# Mutating a minibinder against a MaoC family protein

The target is a MaoC family dehydratase N-terminal domain-containing protein from Bacillales.

Target sequence: MKIWKKYYCEVIRMIDKSLIGKISEPVYVEIEKGSIRKFARAIGDDNPVYHEESAARAKGYPSLLAPLTFPTTFRDVEPEWYTKIDKSKLLHGEQEYDYFRRFYAGERLKCIEKVVDVYEKEGKNGKLTFLVRDKEGYDETDQLVFKERQTLVIRG

Starting binder sequence: EYDKVKIKLLEGNADLMKEFLPGPPTKKSAEIVKFSLQIKAALSDDPSEARKTLKEVKKYIKQKKYKEAYDLVIDFFRSQ

Structure prediction before any mutation:
Amino acid sequence: MKIWKKYYCEVIRMIDKSLIGKISEPVYVEIEKGSIRKFARAIGDDNPVYHEESAARAKGYPSLLAPLTFPTTFRDVEPEWYTKIDKSKLLHGEQEYDYFRRFYAGERLKCIEKVVDVYEKEGKNGKLTFLVRDKEGYDETDQLVFKERQTLVIRG
Amino acid sequence: EYDKVKIKLLEGNADLMKEFLPGPPTKKSAEIVKFSLQIKAALSDDPSEARKTLKEVKKYIKQKKYKEAYDLVIDFFRSQ
Repeated sequence: MKIWKKYYCEVIRMIDKSLIGKISEPVYVEIEKGSIRKFARAIGDDNPVYHEESAARAKGYPSLLAPLTFPTTFRDVEPEWYTKIDKSKLLHGEQEYDYFRRFYAGERLKCIEKVVDVYEKEGKNGKLTFLVRDKEGYDETDQLVFKERQTLVIRG
Repeated sequence: EYDKVKIKLLEGNADLMKEFLPGPPTKKSAEIVKFSLQIKAALSDDPSEARKTLKEVKKYIKQKKYKEAYDLVIDFFRSQ
């Protein structure tokens, strides 16, 4: 019987204000030289501190510097509330980064995601739902390293 | 002191990308969607199609063919 499965799926796919305040389980990210190099090449940034350890160390860094937007690559296991989003109707929107310090290859960061806000607006082609989330990265001494605030836009 | 960065990333549904970048394509809008494609390539397990498209997008931008670059990126995201 497919009727109750259809209704159940429609309820599960709703993004609403009840998500505000939800916090994910931590996800651990190893910061690897290869990942930094790959990302820097993809965004076309030739700064040697992203590619050559000797250049990074000449600048006083312990290893390759992670580019400012590098945390956008931290898309490991998604929290349960993200499984409710119809990805075909999703846009990753504006991102804002607050750095309390920079981080480098060789570090291990603990990342937690938080739902900050959910709101709706009437767009040109129907309702848009906005989901504002923060991703926070902590070092092994539990000091906050960075915060990424991202707005997701969902049609419907 | 130098601890805040704001970026405009528009990556995902093609119709929503266009809705947030209305009007005729400009150099600025072409650069924004190019960056979105660069991020898509960086995040893909198999980036071959994104990289192939990006090569042509960069060529159009160099030629100041901003509409062509913009349309090519939008078409890429529509096919995803």

However plausible they seem, all structures and binding effects described here are computed predictions, not measurements.

## Variant 1: isoleucine 39 to histidine

Ile39, in the binder's second helix, rests against target Phe39 and Thr72. Assume histidine replaces it. Is binding predicted to drop?

Prediction: Yes, it is predicted to drop. The variant cannot be placed reliably on the target. A polar ring may suit this partly hydrophobic patch less well, at least in the starting sequence.

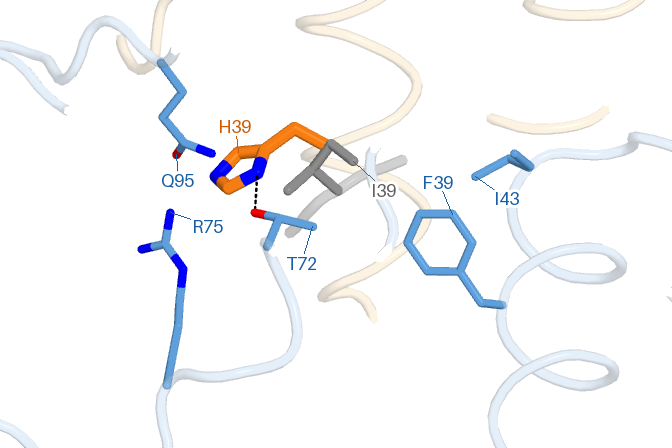
Isoleucine 39 to histidine, with the old side chain gray, the new one orange, and target residues, including Phe39 and Thr72, blue. Dashes in these pictures mark polar contacts in a single prediction; the text goes by what most predictions agree on, which may be fewer bonds.

## Variant 2: glutamate 11 to isoleucine

Binder loop residue Glu11 forms a salt bridge with target Arg75 and hydrogen-bonds to target His92 through both backbone and side chain. Claim: isoleucine here makes a better binder. Agree or disagree?

Prediction: Disagree; modelled binding is far worse. No dependable complex emerges, perhaps because isoleucine cannot replace the carboxylate's polar interactions and nothing else compensates.

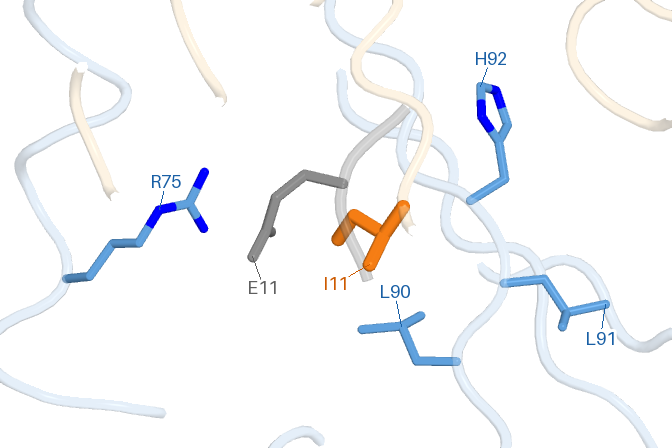
Glutamate 11 to isoleucine, near target Arg75 and His92.

## Variant 3: glutamate 11 to isoleucine, leucine 16 to phenylalanine, isoleucine 39 to histidine

Both previous mutations are joined by phenylalanine in place of Leu16, which touches target Leu91 from the binder's first helix. How does predicted affinity change?

Prediction: Predicted affinity rises, and all three mutations carry forward. Phe16 spreads across target Lys89, Leu90, Leu91, Leu128, Val153 and Arg155. His39 touches target Phe39 and hydrogen-bonds to Thr69, while Ile11 keeps a backbone bond to target His92. Broader packing at position 16 may offset two individually harmful mutations, but Phe16 is not tested alone, so the credit belongs to the combination.

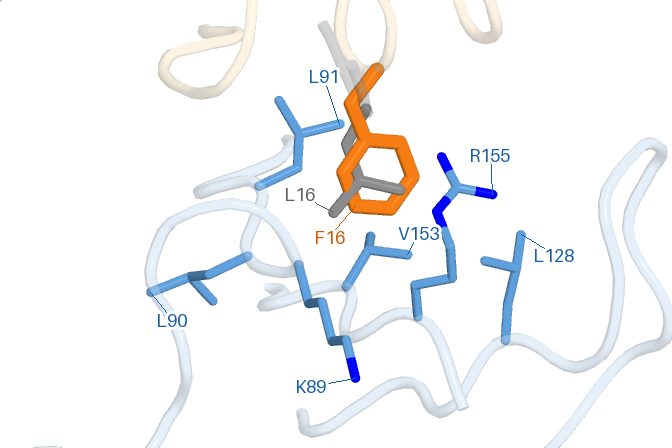
Leucine 16 to phenylalanine, among target Leu91, Leu128, Val153 and Arg155.

## Variant 4: glutamate 19 to glutamine

Glu19, in the binder's first helix, makes a salt bridge with target Arg155 and a hydrogen bond with Asn125. Would you call glutamine a gain or a loss for binding?

Prediction: Seemingly a large loss in computed binding, with no trustworthy placement. Glutamine is similar in size and can still hydrogen-bond, which points to the missing negative charge.

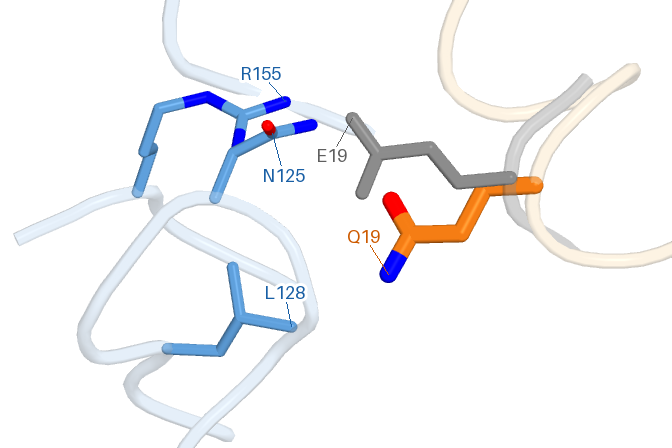
Glutamate 19 to glutamine, overlaid on the earlier design's pose beside target Asn125 and Arg155.

## Variant 5: isoleucine 7 to lysine, isoleucine 11 to phenylalanine, leucine 43 to lysine

On the binder's strand, Ile7 pairs its backbone with target Gln95 and touches Tyr97. Ile11 bonds to the backbone of target His92, and Leu43, in the second helix, meets target Thr72. Assume all three mutations are introduced. Is binding predicted to drop?

Prediction: Yes, it is predicted to drop steeply, and the binding geometry is uncertain. Partly burying the lysines or accommodating the ring could be costly, but these effects cannot be separated.

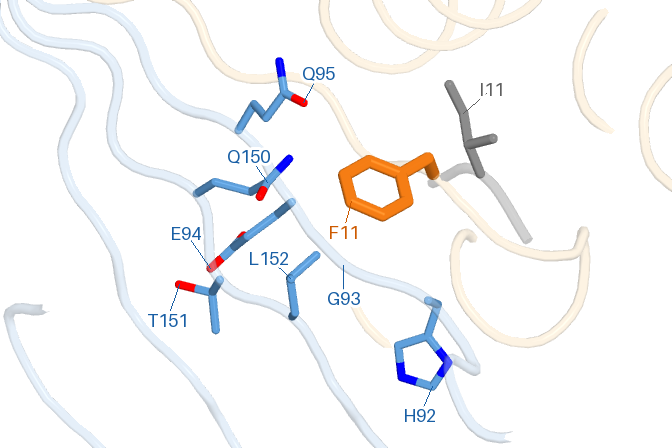
Isoleucine 11 to phenylalanine, with target His92, Gln95 and Leu152.

## Variant 6: phenylalanine 16 to tryptophan

Binder Phe16 covers the target patch around Leu91 and Leu128. Claim: the tryptophan variant binds better than the best design so far. Agree or disagree?

Prediction: Disagree; it is expected to bind worse. Trp16 retains target Leu91, Leu128, Val153 and Arg155 but loses Lys89 and Leu90. Binder Met17 also leaves target Leu91, and Glu19 loses its bond to target Asn125, suggesting that the larger ring nudges the helix away.

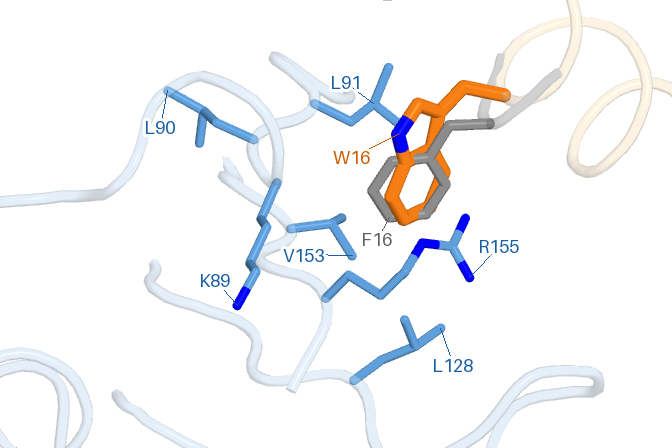
Phenylalanine 16 to tryptophan, among target Lys89, Leu90, Leu91 and Leu128.

## Variant 7: isoleucine 7 to valine

Binder Ile7 pairs with the backbone of target Gln95 and leans on Tyr97. What change in predicted affinity results from shortening it to valine?

Prediction: Predicted affinity falls sharply, and no reliable structure results. Valine suits strands but may not reach target Tyr97, although that hardly explains so large an effect.

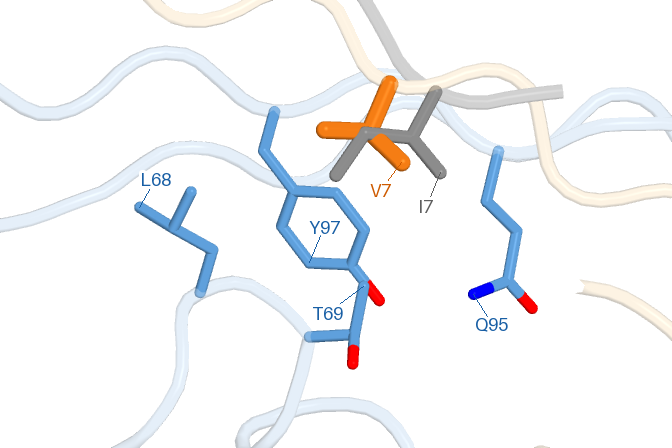
Isoleucine 7 to valine, near target Thr69, Gln95 and Tyr97.

## Variant 8: glutamate 19 to tryptophan

Binder Glu19 makes polar contacts with target Asn125 and Arg155. In your view, is tryptophan here a gain or a loss?

Prediction: Apparently a heavy loss in modelled binding, without a credible docked arrangement. Bulk may contribute, but glutamine also fares badly, so the lost salt bridge is the simplest shared explanation.

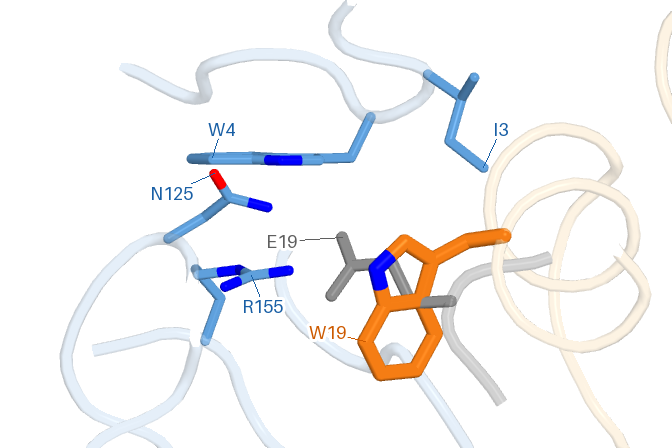
Glutamate 19 to tryptophan, with the target's Ile3, Trp4, Asn125 and Arg155.

## Variant 9: aspartate 3 to isoleucine

Asp3, early in the binder's strand, shares a backbone hydrogen bond with target Tyr99. Suppose isoleucine takes its place. Is binding predicted to drop?

Prediction: No, it is predicted to rise greatly, and Ile3 is kept. The backbone bond persists, and the side chain now lies against target Arg102. Elsewhere, binder Ala41 and Arg51 reach target Ala42, while some packing on target Asp98 and Val153 is lost. Isoleucine probably helps by adding nonpolar surface and by favoring a strand more than aspartate does.

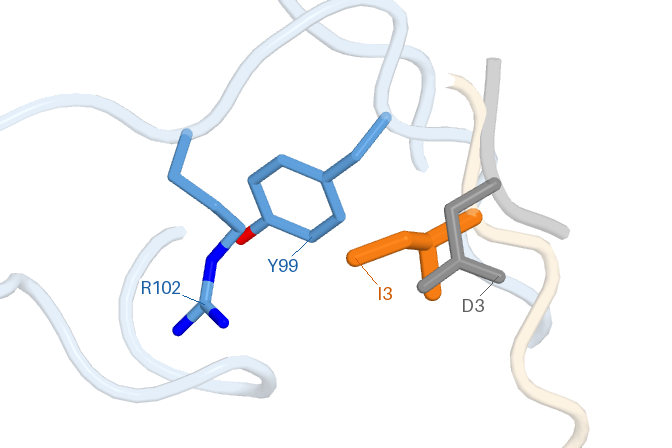
Aspartate 3 to isoleucine, beside target Tyr99 and Arg102.

## Variant 10: isoleucine 3 to methionine

Binder Ile3 now contacts target Tyr99 and Arg102. Claim: methionine here improves on the best design so far. Agree or disagree?

Prediction: Disagree; computed binding is about equal, so Ile3 stays. Met3 keeps the backbone bond but touches target Leu68 instead of Arg102. A nonpolar, strand-compatible residue seems to matter more than its exact partner.

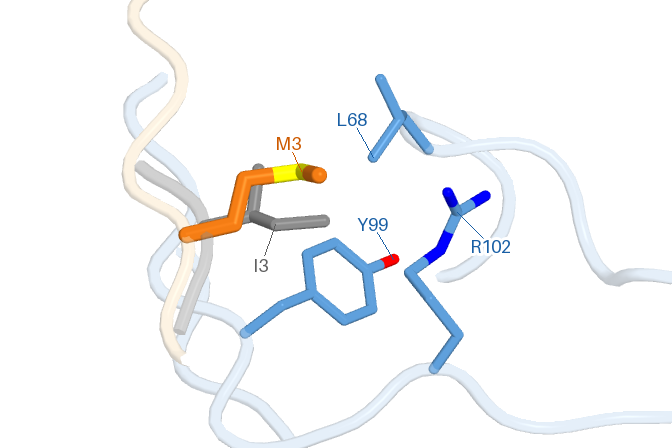
Isoleucine 3 to methionine, with target Leu68, Tyr99 and Arg102.

## Variant 11: isoleucine 3 to methionine, leucine 10 to glutamate, phenylalanine 16 to arginine

Binder Ile3 touches target Arg102, while the binder's loop residue Leu10 and helical Phe16 both cover target Leu91. How does predicted affinity respond to the three mutations?

Prediction: Predicted affinity falls a long way, leaving the new contacts unknown. Met3 is tolerated alone, so suspicion falls on the charges brought to a hydrophobic patch, though neither is isolated.

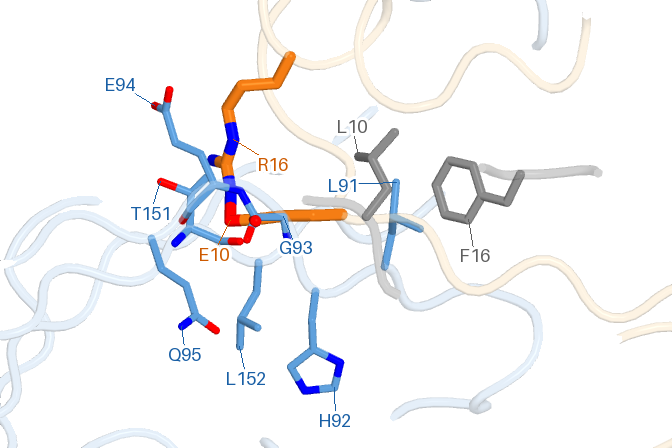
Phenylalanine 16 to arginine and leucine 10 to glutamate, superimposed on the earlier design's pose near target Leu91, His92 and Glu94.

## Variant 12: isoleucine 7 to histidine

Binder Ile7 currently touches target Thr69 and Tyr97 and pairs with Gln95. Would you judge histidine a gain or a loss?

Prediction: Seemingly neither; predicted binding is level, and Ile7 remains. His7 gives up target Thr69 but keeps Gln95 and Tyr97, while binder Leu9 and Phe16 gain contact with target Gln95 and Val153, respectively. Given the valine result, reach may count for more here than hydrophobicity.

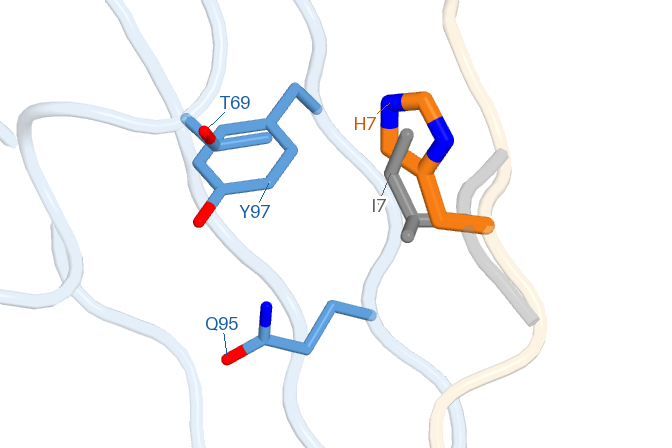
Isoleucine 7 to histidine, beside target Thr69, Gln95 and Tyr97.

## Variant 13: isoleucine 3 to methionine, glycine 12 to methionine, leucine 54 to tyrosine

In the binder, Ile3 meets target Tyr99 and Arg102, loop residue Gly12 grazes target Leu90 and Leu91, and third-helix Leu54 rests on target Ile43. Assume all three are mutated. Is binding predicted to drop?

Prediction: Yes, a severe drop is predicted, with no well-defined complex. Since Met3 alone is neutral, the loop may need glycine's flexibility, or tyrosine may crowd its neighbors.

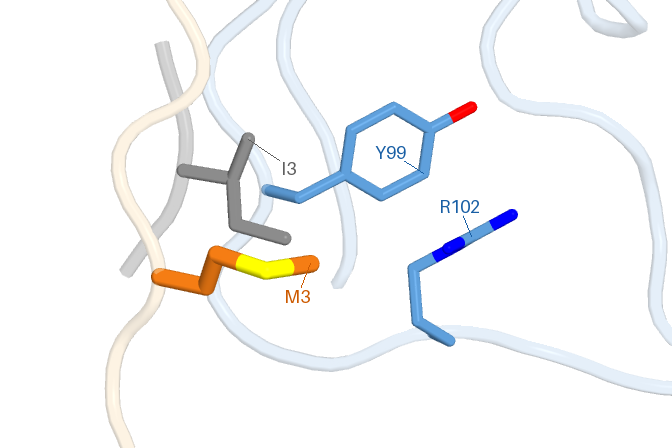
Isoleucine 3 to methionine, near target Tyr99 and Arg102.

## Variant 14: phenylalanine 16 to isoleucine

Binder Phe16 lies against target Lys89, Leu90, Leu91, Leu128 and Arg155. Claim: the isoleucine variant is the better binder. Agree or disagree?

Prediction: Agree; it is modelled to bind better, and Ile16 carries forward. Its contacts narrow to the target's hydrophobic Leu91, Leu128 and Val153. Binder Lys6, Leu10 and Ile11 gain contacts with target Glu96, Gly93 and His92, respectively, although some packing on target Thr69 and Ala42 goes. The compact side chain may let the adjoining loop settle closer.

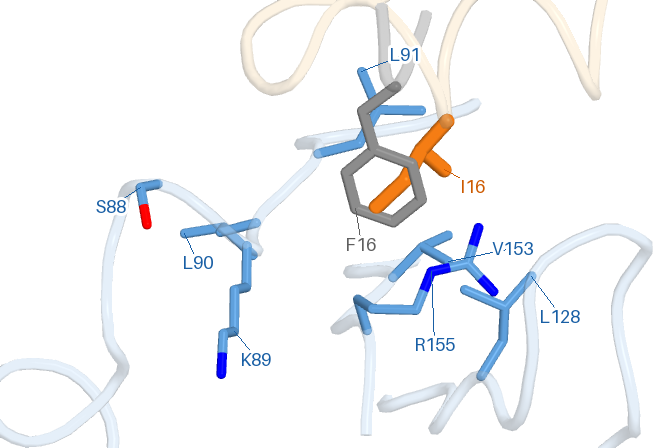
Phenylalanine 16 to isoleucine, among target Leu91, Leu128 and Val153.

## Variant 15: glutamate 1 to arginine, leucine 9 to lysine, leucine 43 to arginine

The binder's terminal Glu1 only brushes target Tyr99, Phe100 and Arg101. Its loop residue Leu9 touches target Gln95, and its Leu43 sits on target Thr72 and Thr73. What do these mutations do to predicted affinity?

Prediction: Predicted affinity falls steeply. Arg1 stays peripheral, and Lys9 hydrogen-bonds to target Gly93 and Gln95. Arg43 bonds to target Thr72 and Arg75 and forms a salt bridge with Glu78, but brings its charge close to that of Arg75. Repulsion and lost leucine packing may outweigh the new bonds.

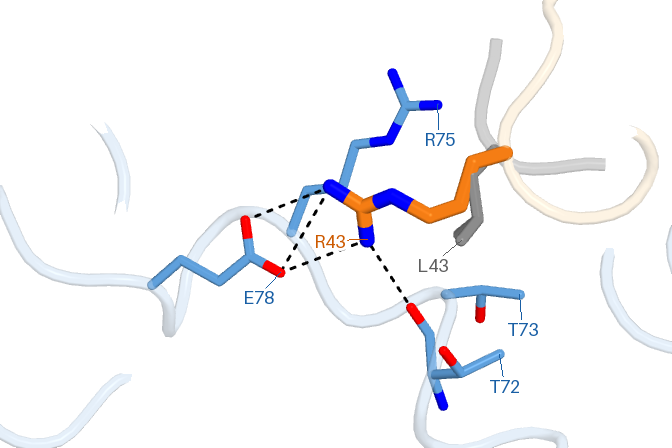
Leucine 43 to arginine, with target Thr72, Thr73, Arg75 and Glu78.

## Variant 16: lysine 6 to histidine, isoleucine 7 to glutamine, leucine 43 to serine

On the binder's strand, Lys6 forms a salt bridge with target Glu96, and Ile7 touches target Tyr97. Binder Leu43 covers target Thr72 and Thr73. Is this variant a gain or a loss, in your view?

Prediction: Seemingly a major loss in expected binding, and its placement is unresolved. Giving up a charge pair and nonpolar packing together is a plausible cause.

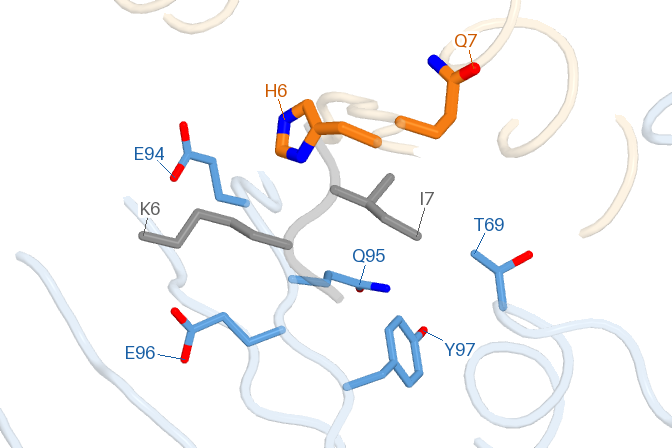
Isoleucine 7 to glutamine and lysine 6 to histidine, overlaid on the earlier design's pose by target Gln95, Glu96 and Tyr97.

## Variant 17: glutamate 1 to tyrosine, valine 5 to isoleucine, lysine 8 to histidine

Binder Glu1 skims the target around Phe100. Val5, on the binder's strand, touches target Leu68 and pairs with Tyr97, while Lys8, in the following loop, lies against target Glu94. Assume all three mutations are made. Is binding predicted to drop?

Prediction: Yes, it is predicted to drop sharply. Tyr1 remains marginal, Ile5 keeps valine's contacts, and His8 hydrogen-bonds to target Glu94. Binder Lys4 loses its salt bridge to target Asp98, and some packing on target Glu96 and Leu91 disappears. The strand may shift, but the contacts single out no mutation.

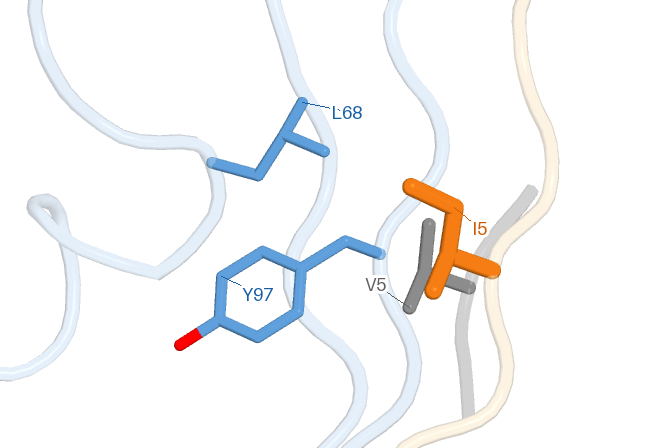
Valine 5 to isoleucine, beside target Leu68 and Tyr97.

## Variant 18: leucine 10 to aspartate

Binder Leu10 nestles against target Leu91 and Gly93. Claim: aspartate here binds better than the best design so far. Agree or disagree?

Prediction: Disagree; computed binding is far worse, with no convincing bound arrangement. A short, charged side chain probably leaves target Leu91 less covered and may be repelled by nearby target Glu94.

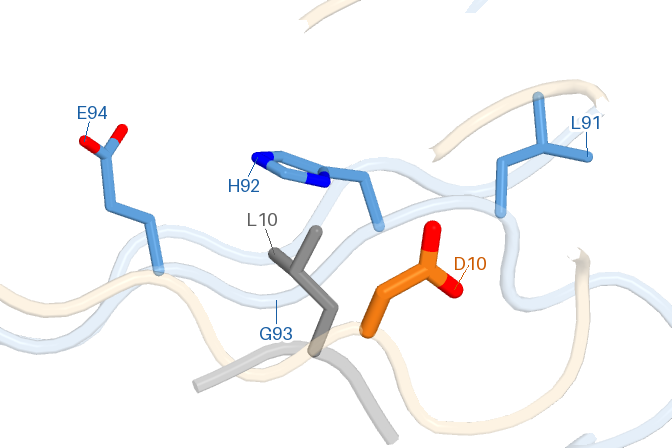
Leucine 10 to aspartate, near target Leu91, Gly93 and Glu94.

## The best design and what the target wants

Variant 14 is the best overall and is predicted to bind far better than the start. It carries aspartate 3 to isoleucine, glutamate 11 to isoleucine, leucine 16 to isoleucine and isoleucine 39 to histidine.

Final binder sequence: EYIKVKIKLLIGNADIMKEFLPGPPTKKSAEIVKFSLQHKAALSDDPSEARKTLKEVKKYIKQKKYKEAYDLVIDFFRSQ

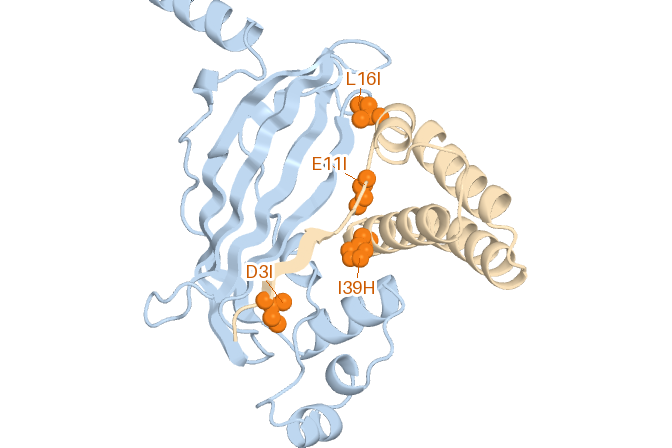
The final complex, with the target pale blue, the binder pale orange, and side chains that differ from the start as orange spheres.

The predictions favor a binder strand and loop whose backbone at positions 3, 5, 7, 11 and 13 pairs with target Tyr99, Tyr97, Gln95, His92 and Leu90. Position 3 does well with nonpolar isoleucine or methionine, and position 7 with isoleucine or histidine, which reach target Tyr97. The best design also keeps Lys4 and Lys6 opposite target Asp98 and Glu96.

Around target Leu91, they favor hydrophobic cover from binder Leu10, Ile16, Met17 and Phe20. At position 16, isoleucine outranks phenylalanine, which outranks tryptophan. Position 19 appears to need a negative charge facing target Arg155. The second helix sets Leu43 on target Thr72 and Thr73, and His39 against target Phe39 and Thr69. Binder His39 and Ile11 are supported only in combination with each other and a change at position 16.

The predictions argue against shortening binder Ile7, removing the charge of Glu19, or placing charges against target Leu91. Polar replacements for binder Leu43 also look risky, though they appear only alongside other mutations.